A tryptophan on one of the target's helices is the most distinctive residue of the site examined here, which also takes in a nearby loop and several charged side chains. The target is the dUTP diphosphatase of Faecalibaculum rodentium, and the binder is a 65-residue, two-helix minibinder. All structures and binding outcomes described here are computed predictions, not measurements.

Target sequence: MILDKEEFTSKWSHMLDVQENLDKQIRQEYGITYTDMYNRNYYSYALMYLLGELSHELKAYWPWHEKTVEPVDMMKVKDKFIDCLQIILSWQNATWERVVETNYGLYQPVIKAWNAYRRDESTTVPMAARYVNGIPKWCGFSYVEPPVGAIIRLMNGLGFNIEEVYNAYVTKNRINHERQDNGY

Starting binder: SKELERLQALLLKRARKYFKARDKLDAMEESGNYTPEEYAKQFNKVQRLFMEGFEVYEQIKELEQ

Structure prediction before any mutation:
Amino acid sequence: MILDKEEFTSKWSHMLDVQENLDKQIRQEYGITYTDMYNRNYYSYALMYLLGELSHELKAYWPWHEKTVEPVDMMKVKDKFIDCLQIILSWQNATWERVVETNYGLYQPVIKAWNAYRRDESTTVPMAARYVNGIPKWCGFSYVEPPVGAIIRLMNGLGFNIEEVYNAYVTKNRINHERQDNGY
Amino acid sequence: SKELERLQALLLKRARKYFKARDKLDAMEESGNYTPEEYAKQFNKVQRLFMEGFEVYEQIKELEQ
Repeated sequence: MILDKEEFTSKWSHMLDVQENLDKQIRQEYGITYTDMYNRNYYSYALMYLLGELSHELKAYWPWHEKTVEPVDMMKVKDKFIDCLQIILSWQNATWERVVETNYGLYQPVIKAWNAYRRDESTTVPMAARYVNGIPKWCGFSYVEPPVGAIIRLMNGLGFNIEEVYNAYVTKNRINHERQDNGY
Repeated sequence: SKELERLQALLLKRARKYFKARDKLDAMEESGNYTPEEYAKQFNKVQRLFMEGFEVYEQIKELEQ
């Protein structure tokens, strides 16, 4: 239990740092500011698009035109889930929560992810999309926090654990750990 | 600067309010002990407090330009 928390929070923290370094380079190269990226609609729209691609790989939607349905390729599913994760990590890094964590030691982004992970709850793509697209109109809201819990519940519902997600994430971003490069 | 220090202290104050409200909402979700109206009210409070922190954050970013 304590070891599991340290493993999760260490890996989640590392992914946040990796994503911020990549995002910072992209923002500097293309002249994009945090204000441009923090448009809540941009992150939510990007995530909704990627959830659609994930749903396509799950073959759960609209295959009625085909005479045969190919088996689900879980490697492609994992790859598309990593795309969704990248958006969540970018979104967490763009909020003031990350600044408060870094400057004052309040570990809210990582703790939020851990609290969702430890509950071991799961969800499906349609239900995750409801969280991403905001609150049902009867709740009324102005803006949406990064839906970290929805993505972690989706990870659990897809049957992925933090170790394989972390490994797939670092592999996809072509980030060589100094440990691997130095003959670890 | 004095204005930057004031805004940083304000951000931390806003963050603590948000974290407290977020913790309450998380506890409600975990227990399942709430009505739809109670959930909506607390959820909207959390969103408002999140944005109140963001407003201060944006002011800090403008001073750092």

In the starting model, binder residues L11, A15, Y18, F19, F50, F54 and Y57 gather around that tryptophan, target W96. Binder Y18, R22 and Q47 make polar contacts with target E145. Each variant is built on, and compared with, the working design, meaning the best so far. Substitutions always refer to the binder.

## Positions 46 and 61

V46→K with K61→L, both in the second helix, is predicted to weaken binding greatly. Originally, V46 only grazes target E145, and K61 target T35. A lysine near a glutamate might seem attractive, but the variant cannot be placed reliably on the target, and such marginal starting contacts do not explain the loss.

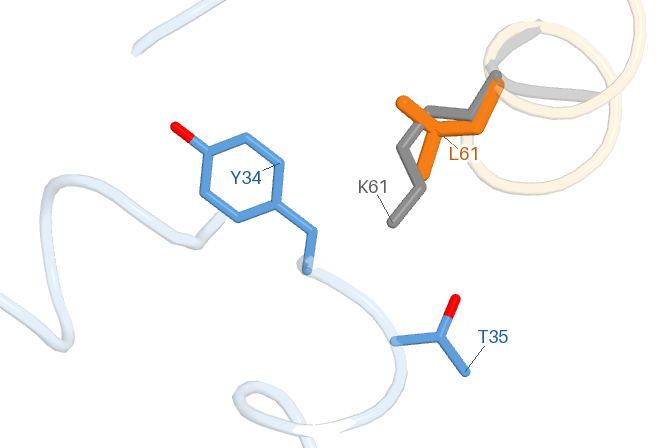
K61→L is overlaid on the earlier pose near target Y34 and T35, with the old side chain gray, the new one orange and target residues blue. Throughout, dashed lines are the polar contacts of just the one model drawn; a bond that most other predictions lack is treated as absent in the text.

## Positions 18 and 54

With Y18→H and F54→Q, computed binding goes up. In the first helix, the smaller histidine gives up the tyrosine's contacts with target E97, but still lies against target W96 and hydrogen-bonds to target K112 and E145. In the second, glutamine keeps the phenylalanine's contacts with target Y38 and W96 and adds a hydrogen bond to the W96 backbone, which a phenyl ring cannot form.

The pose also shifts: binder F43 meets target Y143, binder Q47 and M51 engage target V144, and binder L11 and F19 leave target V100. The new hydrogen bonds may help, though neither substitution can be credited alone. Both enter the working design.

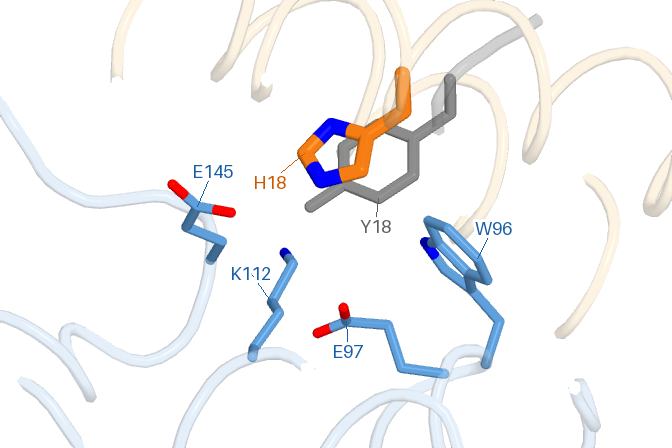
Y18→H is shown with target W96, E97, K112 and E145.

## Positions 18 and 43

H18→I together with F43→M ranks far lower, and yields no dependable model of the complex. Isoleucine cannot reproduce the histidine's hydrogen bonds to target K112 and E145, while methionine replaces the ring that rested against target F141 and Y143. Either change could be responsible.

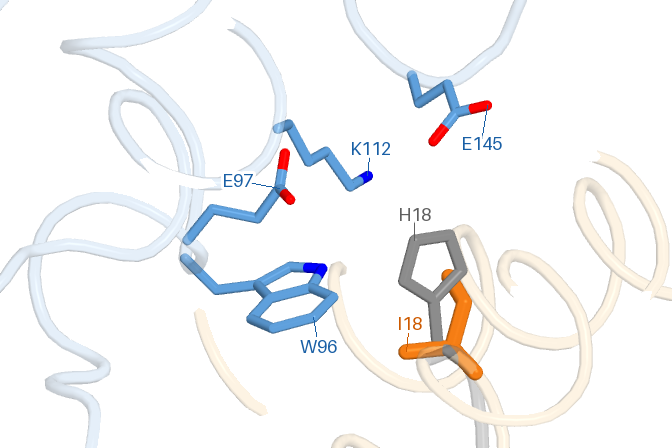
H18→I is overlaid on the earlier pose beside target W96, E97, K112 and E145.

## Positions 15 and 46

A15→F and V46→L bring a large predicted loss. Binder A15 sits against target W96 and V100, where a phenyl ring may not fit, whereas V46 is only at the fringe of target E145. Crowding is plausible, but the variant's placement is too uncertain to confirm it.

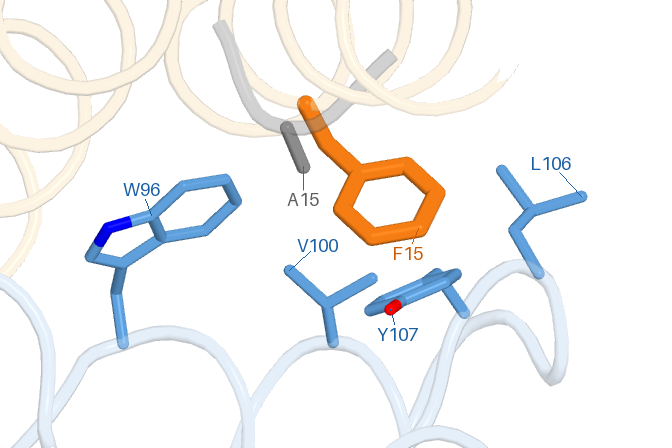
A15→F is shown among target W96, V100, L106 and Y107.

## Positions 57 and 61

When Y57→D is paired with K61→W, computed binding falls sharply. The tyrosine spans target T95, W96 and V99; aspartate, short and charged, reaches only W96. Binder Q54 also loses its hydrogen bond to the target backbone. The new tryptophan rests on target Y34, and binder E30 gains a salt bridge to target R118, but these seem poor compensation for uncovering a largely nonpolar patch.

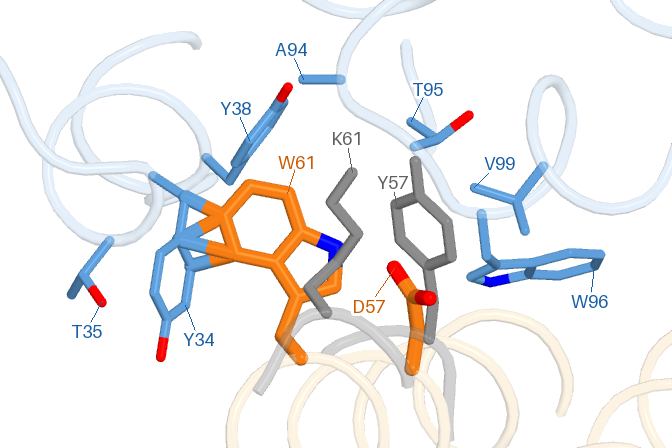
Y57→D and K61→W are shown with target Y34, T95, W96 and V99.

## Positions 15, 30 and 58

The variant carrying A15→L, E30→M and E58→N ranks much lower. Leucine touches the same target residues as alanine, W96 and V100. Methionine loses the glutamate's slight contact with target R119, and position 58 makes no lasting contact in either form. These contacts leave the drop unexplained, although a second enlargement of A15 again raises the possibility of limited room.

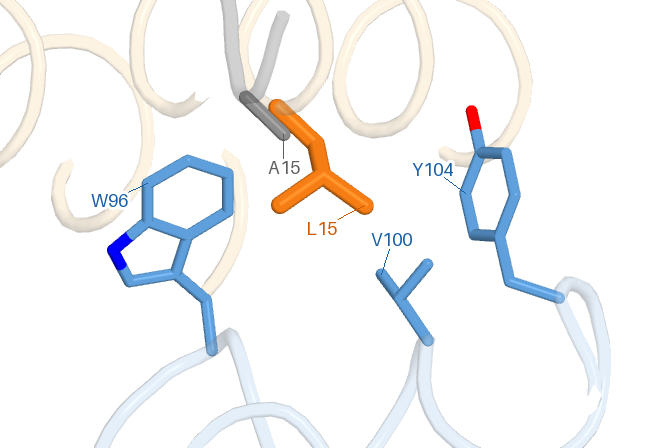
A15→L is shown beside target W96, V100 and Y104.

## Positions 11, 29 and 43

Combining L11→P, E29→N and F43→G is predicted to weaken binding severely. Beforehand, L11 contacts target W96, F43 contacts target F141 and Y143, and E29 just reaches target R153. Afterwards, no trustworthy pose emerges. Proline and glycine both tend to destabilize helices, so the damage may involve the binder's fold as well as its nonpolar contacts.

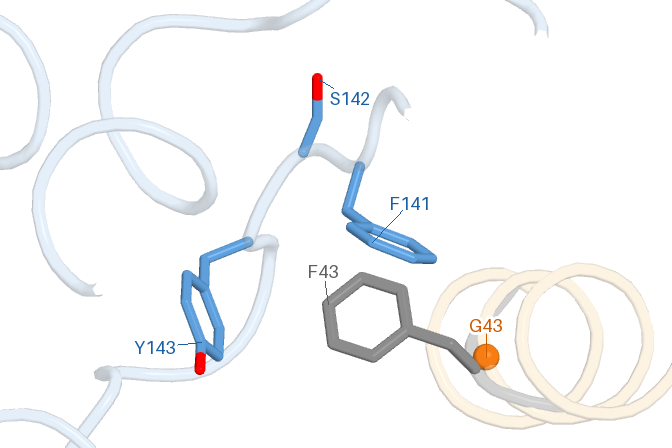
F43→G is overlaid on the earlier pose near target F141, S142 and Y143.

## Positions 19, 22 and 53

F19→I, R22→K and G53→A together give a predicted gain. Residue 19 trades target W96 for Q108, while the methyl group of A53 settles against W96, which glycine scarcely reached. Alanine also suits a helix better than glycine. R22 formed a salt bridge with target E145 but lay near the like charge of target K112; lysine gives up the bridge and only brushes K112. Elsewhere, binder E30 pairs with target R118.

A snugger fit around the tryptophan and reduced repulsion may both contribute, but their effects cannot be separated. All three substitutions join the working design.

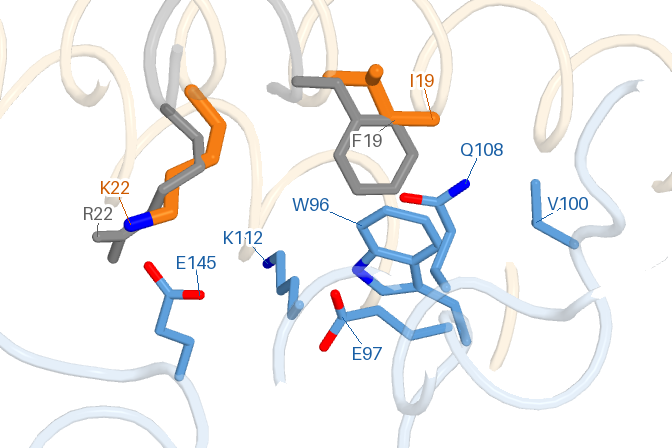
F19→I and R22→K are shown with target W96, Q108, K112 and E145.

## Positions 30, 33 and 58

E30→D, N33→D and E58→I leave computed binding essentially unchanged. Aspartate preserves the salt bridges to target R118 and R119, suggesting that charge matters more than length here. Isoleucine contacts target Y38 as glutamate did, and loop residue 33 stays clear of the target. Binder D26 gains a hydrogen bond to target N115, but the working design is retained.

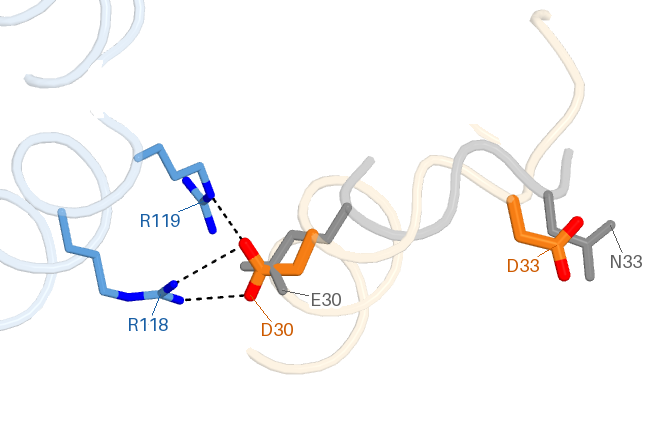
E30→D and N33→D are shown with target R118 and R119.

## Positions 34, 46 and 47

Y34→E, V46→Y and Q47→F produce a steep predicted loss. Binder Q47 lies along target Y143 to E145, hydrogen-bonding to the backbone of V144 and E145 and to the E145 side chain. Phenylalanine keeps only a nonpolar contact with V144. The new Y46 bonds to target E145, but binder H18 loses its bond to target K112, and binder F50 parts from target P146. Binder position 34 remains outside the interface. Losing the glutamine's polar network is the likeliest cause.

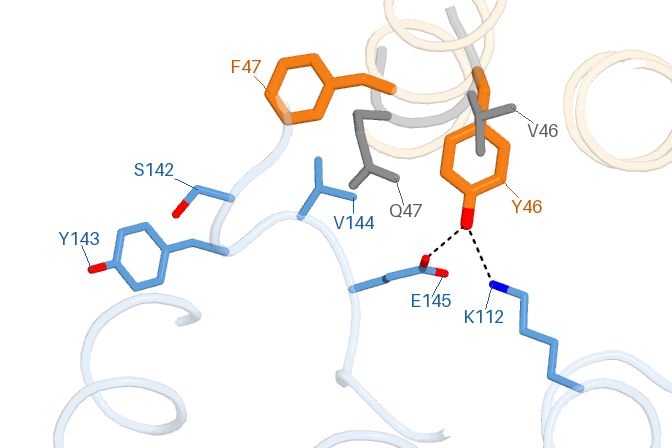
Q47→F and V46→Y are shown with target K112, Y143, V144 and E145.

## Positions 39, 51 and 62

With Y39→W, M51→W and E62→M, the design ranks lower. W51 keeps the methionine's contact with target V144 and extends to target Y38. Position 62 loses a faint contact with target T35, and neither residue at 39 engages the target. The added aromatic surface brings no net predicted benefit, and the contacts offer no clear reason for the decline.

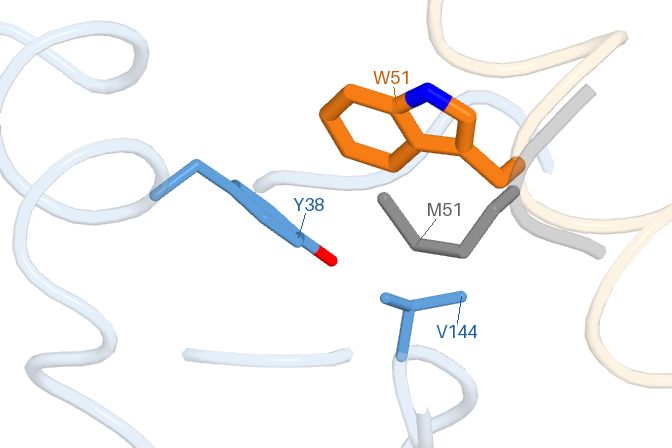
M51→W is shown with target Y38 and V144.

## Positions 62 and 65

Computed binding goes down with E62→D and Q65→I, near the binder's C-terminus. Both original residues skim target T35; aspartate still does, while isoleucine does not. The first helix picks up contacts with target V100, Y104 and L106, so the contacts give little account of this result.

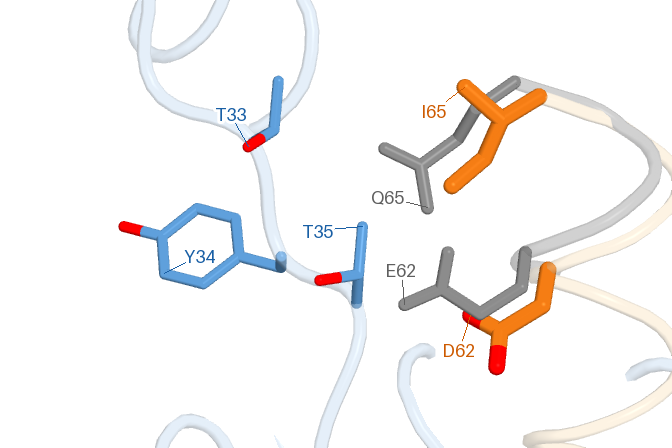
Q65→I and E62→D are shown near target T33, Y34 and T35.

## Positions 18, 50 and 54

H18→Q, F50→W and Q54→F are predicted to weaken binding substantially. Residue 18 stays against target W96 but loses its hydrogen bond to target K112. W50 retains most of the phenylalanine's contacts, exchanging target P146 for V144 and adding a bond to target E97. Restoring F54 removes hydrogen bonds to target Y34 and the W96 backbone, and binder Q47 loses its bond to the target E145 backbone. This fits the earlier suggestion that glutamine suits position 54, without isolating its effect.

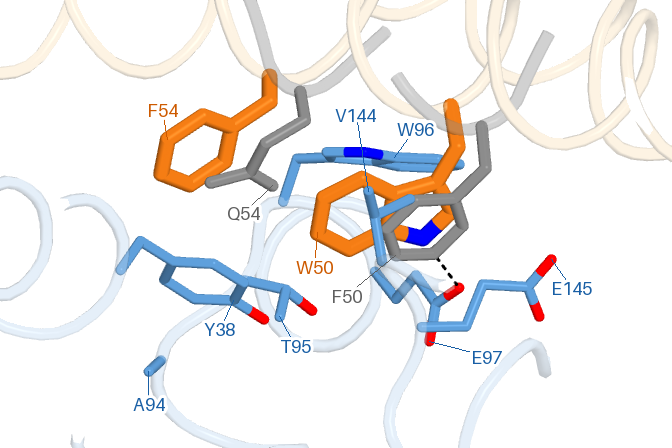
F50→W and Q54→F are shown with target Y38, W96, E97, V144 and E145.

## Positions 11, 57 and 65

The combination of L11→F, Y57→H and Q65→M ranks far lower. F11 adds target V100 to its W96 contact, and M65 settles against target T35. Histidine at 57, however, keeps only target W96 and V99, relinquishing target Y34 and T95. As with aspartate, a smaller residue here covers less of the target, which may outweigh the additions.

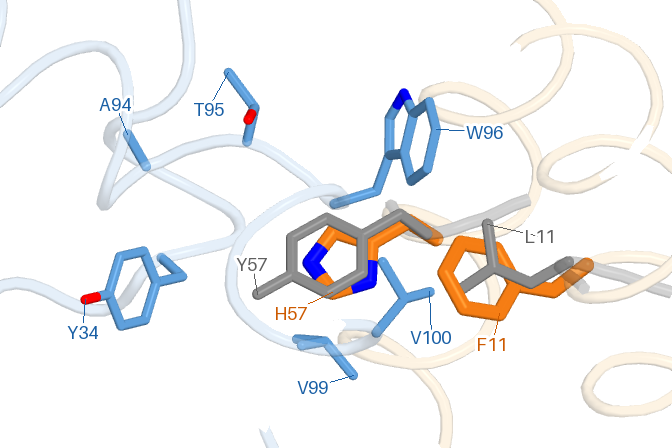
Y57→H and L11→F are shown with target Y34, T95, W96, V99 and V100.

## Positions 30, 40 and 43

E30→Y, A40→L and F43→L lead to a predicted loss. Uncharged tyrosine abandons the salt bridges to target R118 and R119, and L43 no longer reaches target Y143. Position 40 remains off the interface, while binder Q47 loses its hydrogen bonds to target E145. Any of these lost interactions could contribute.

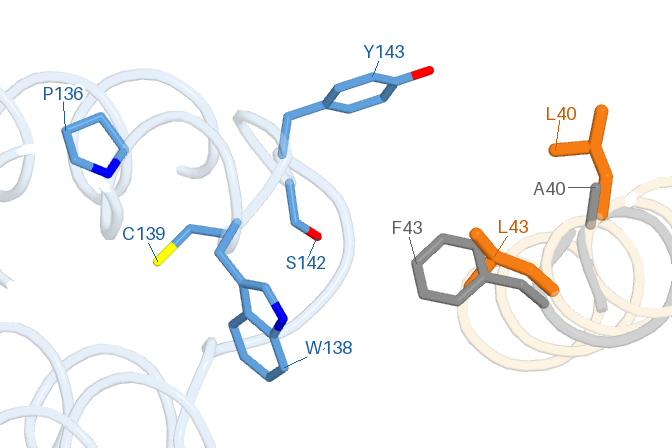
F43→L and A40→L are shown near target W138, S142 and Y143.

## What the site favors

The best design carries Y18→H, F19→I, R22→K, G53→A and F54→Q. It ranks far above the start, and its interface is predicted with confidence.

Final binder: SKELERLQALLLKRARKHIKAKDKLDAMEESGNYTPEEYAKQFNKVQRLFMEAQEVYEQIKELEQ

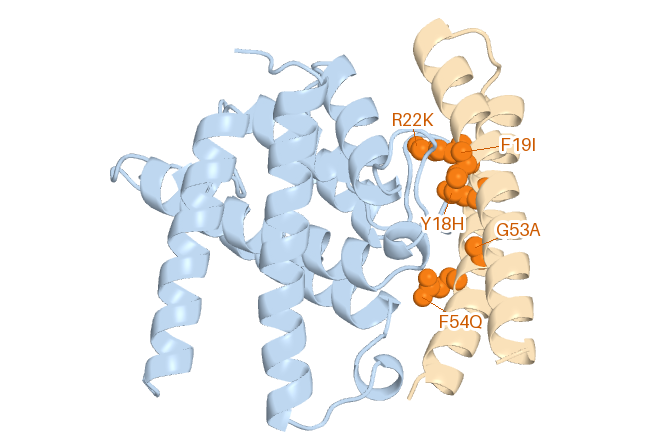
The final complex is shown with the target pale blue, the binder pale orange and side chains that differ from the start as orange spheres.

Because substitutions were always made in combination, preferences at single positions remain inferences. The predictions favor a close nonpolar fit around target W96, with leucine at binder position 11, small alanines at 15 and 53, phenylalanine at 50 and a broad tyrosine at 57. They also favor well-placed polar groups: histidine at 18 for target K112, glutamine at 47 for target V144 and E145, and glutamine at 54 for target Y34 and the W96 backbone. Toward the edges, an acid at 30 complements target R118 and R119, and phenylalanine at 43 covers target Y143.

The predictions argue against enlarging A15, shrinking Y57, replacing the hydrogen-bonding residues with nonpolar ones, removing the charge at 30, or introducing proline or glycine into the helices.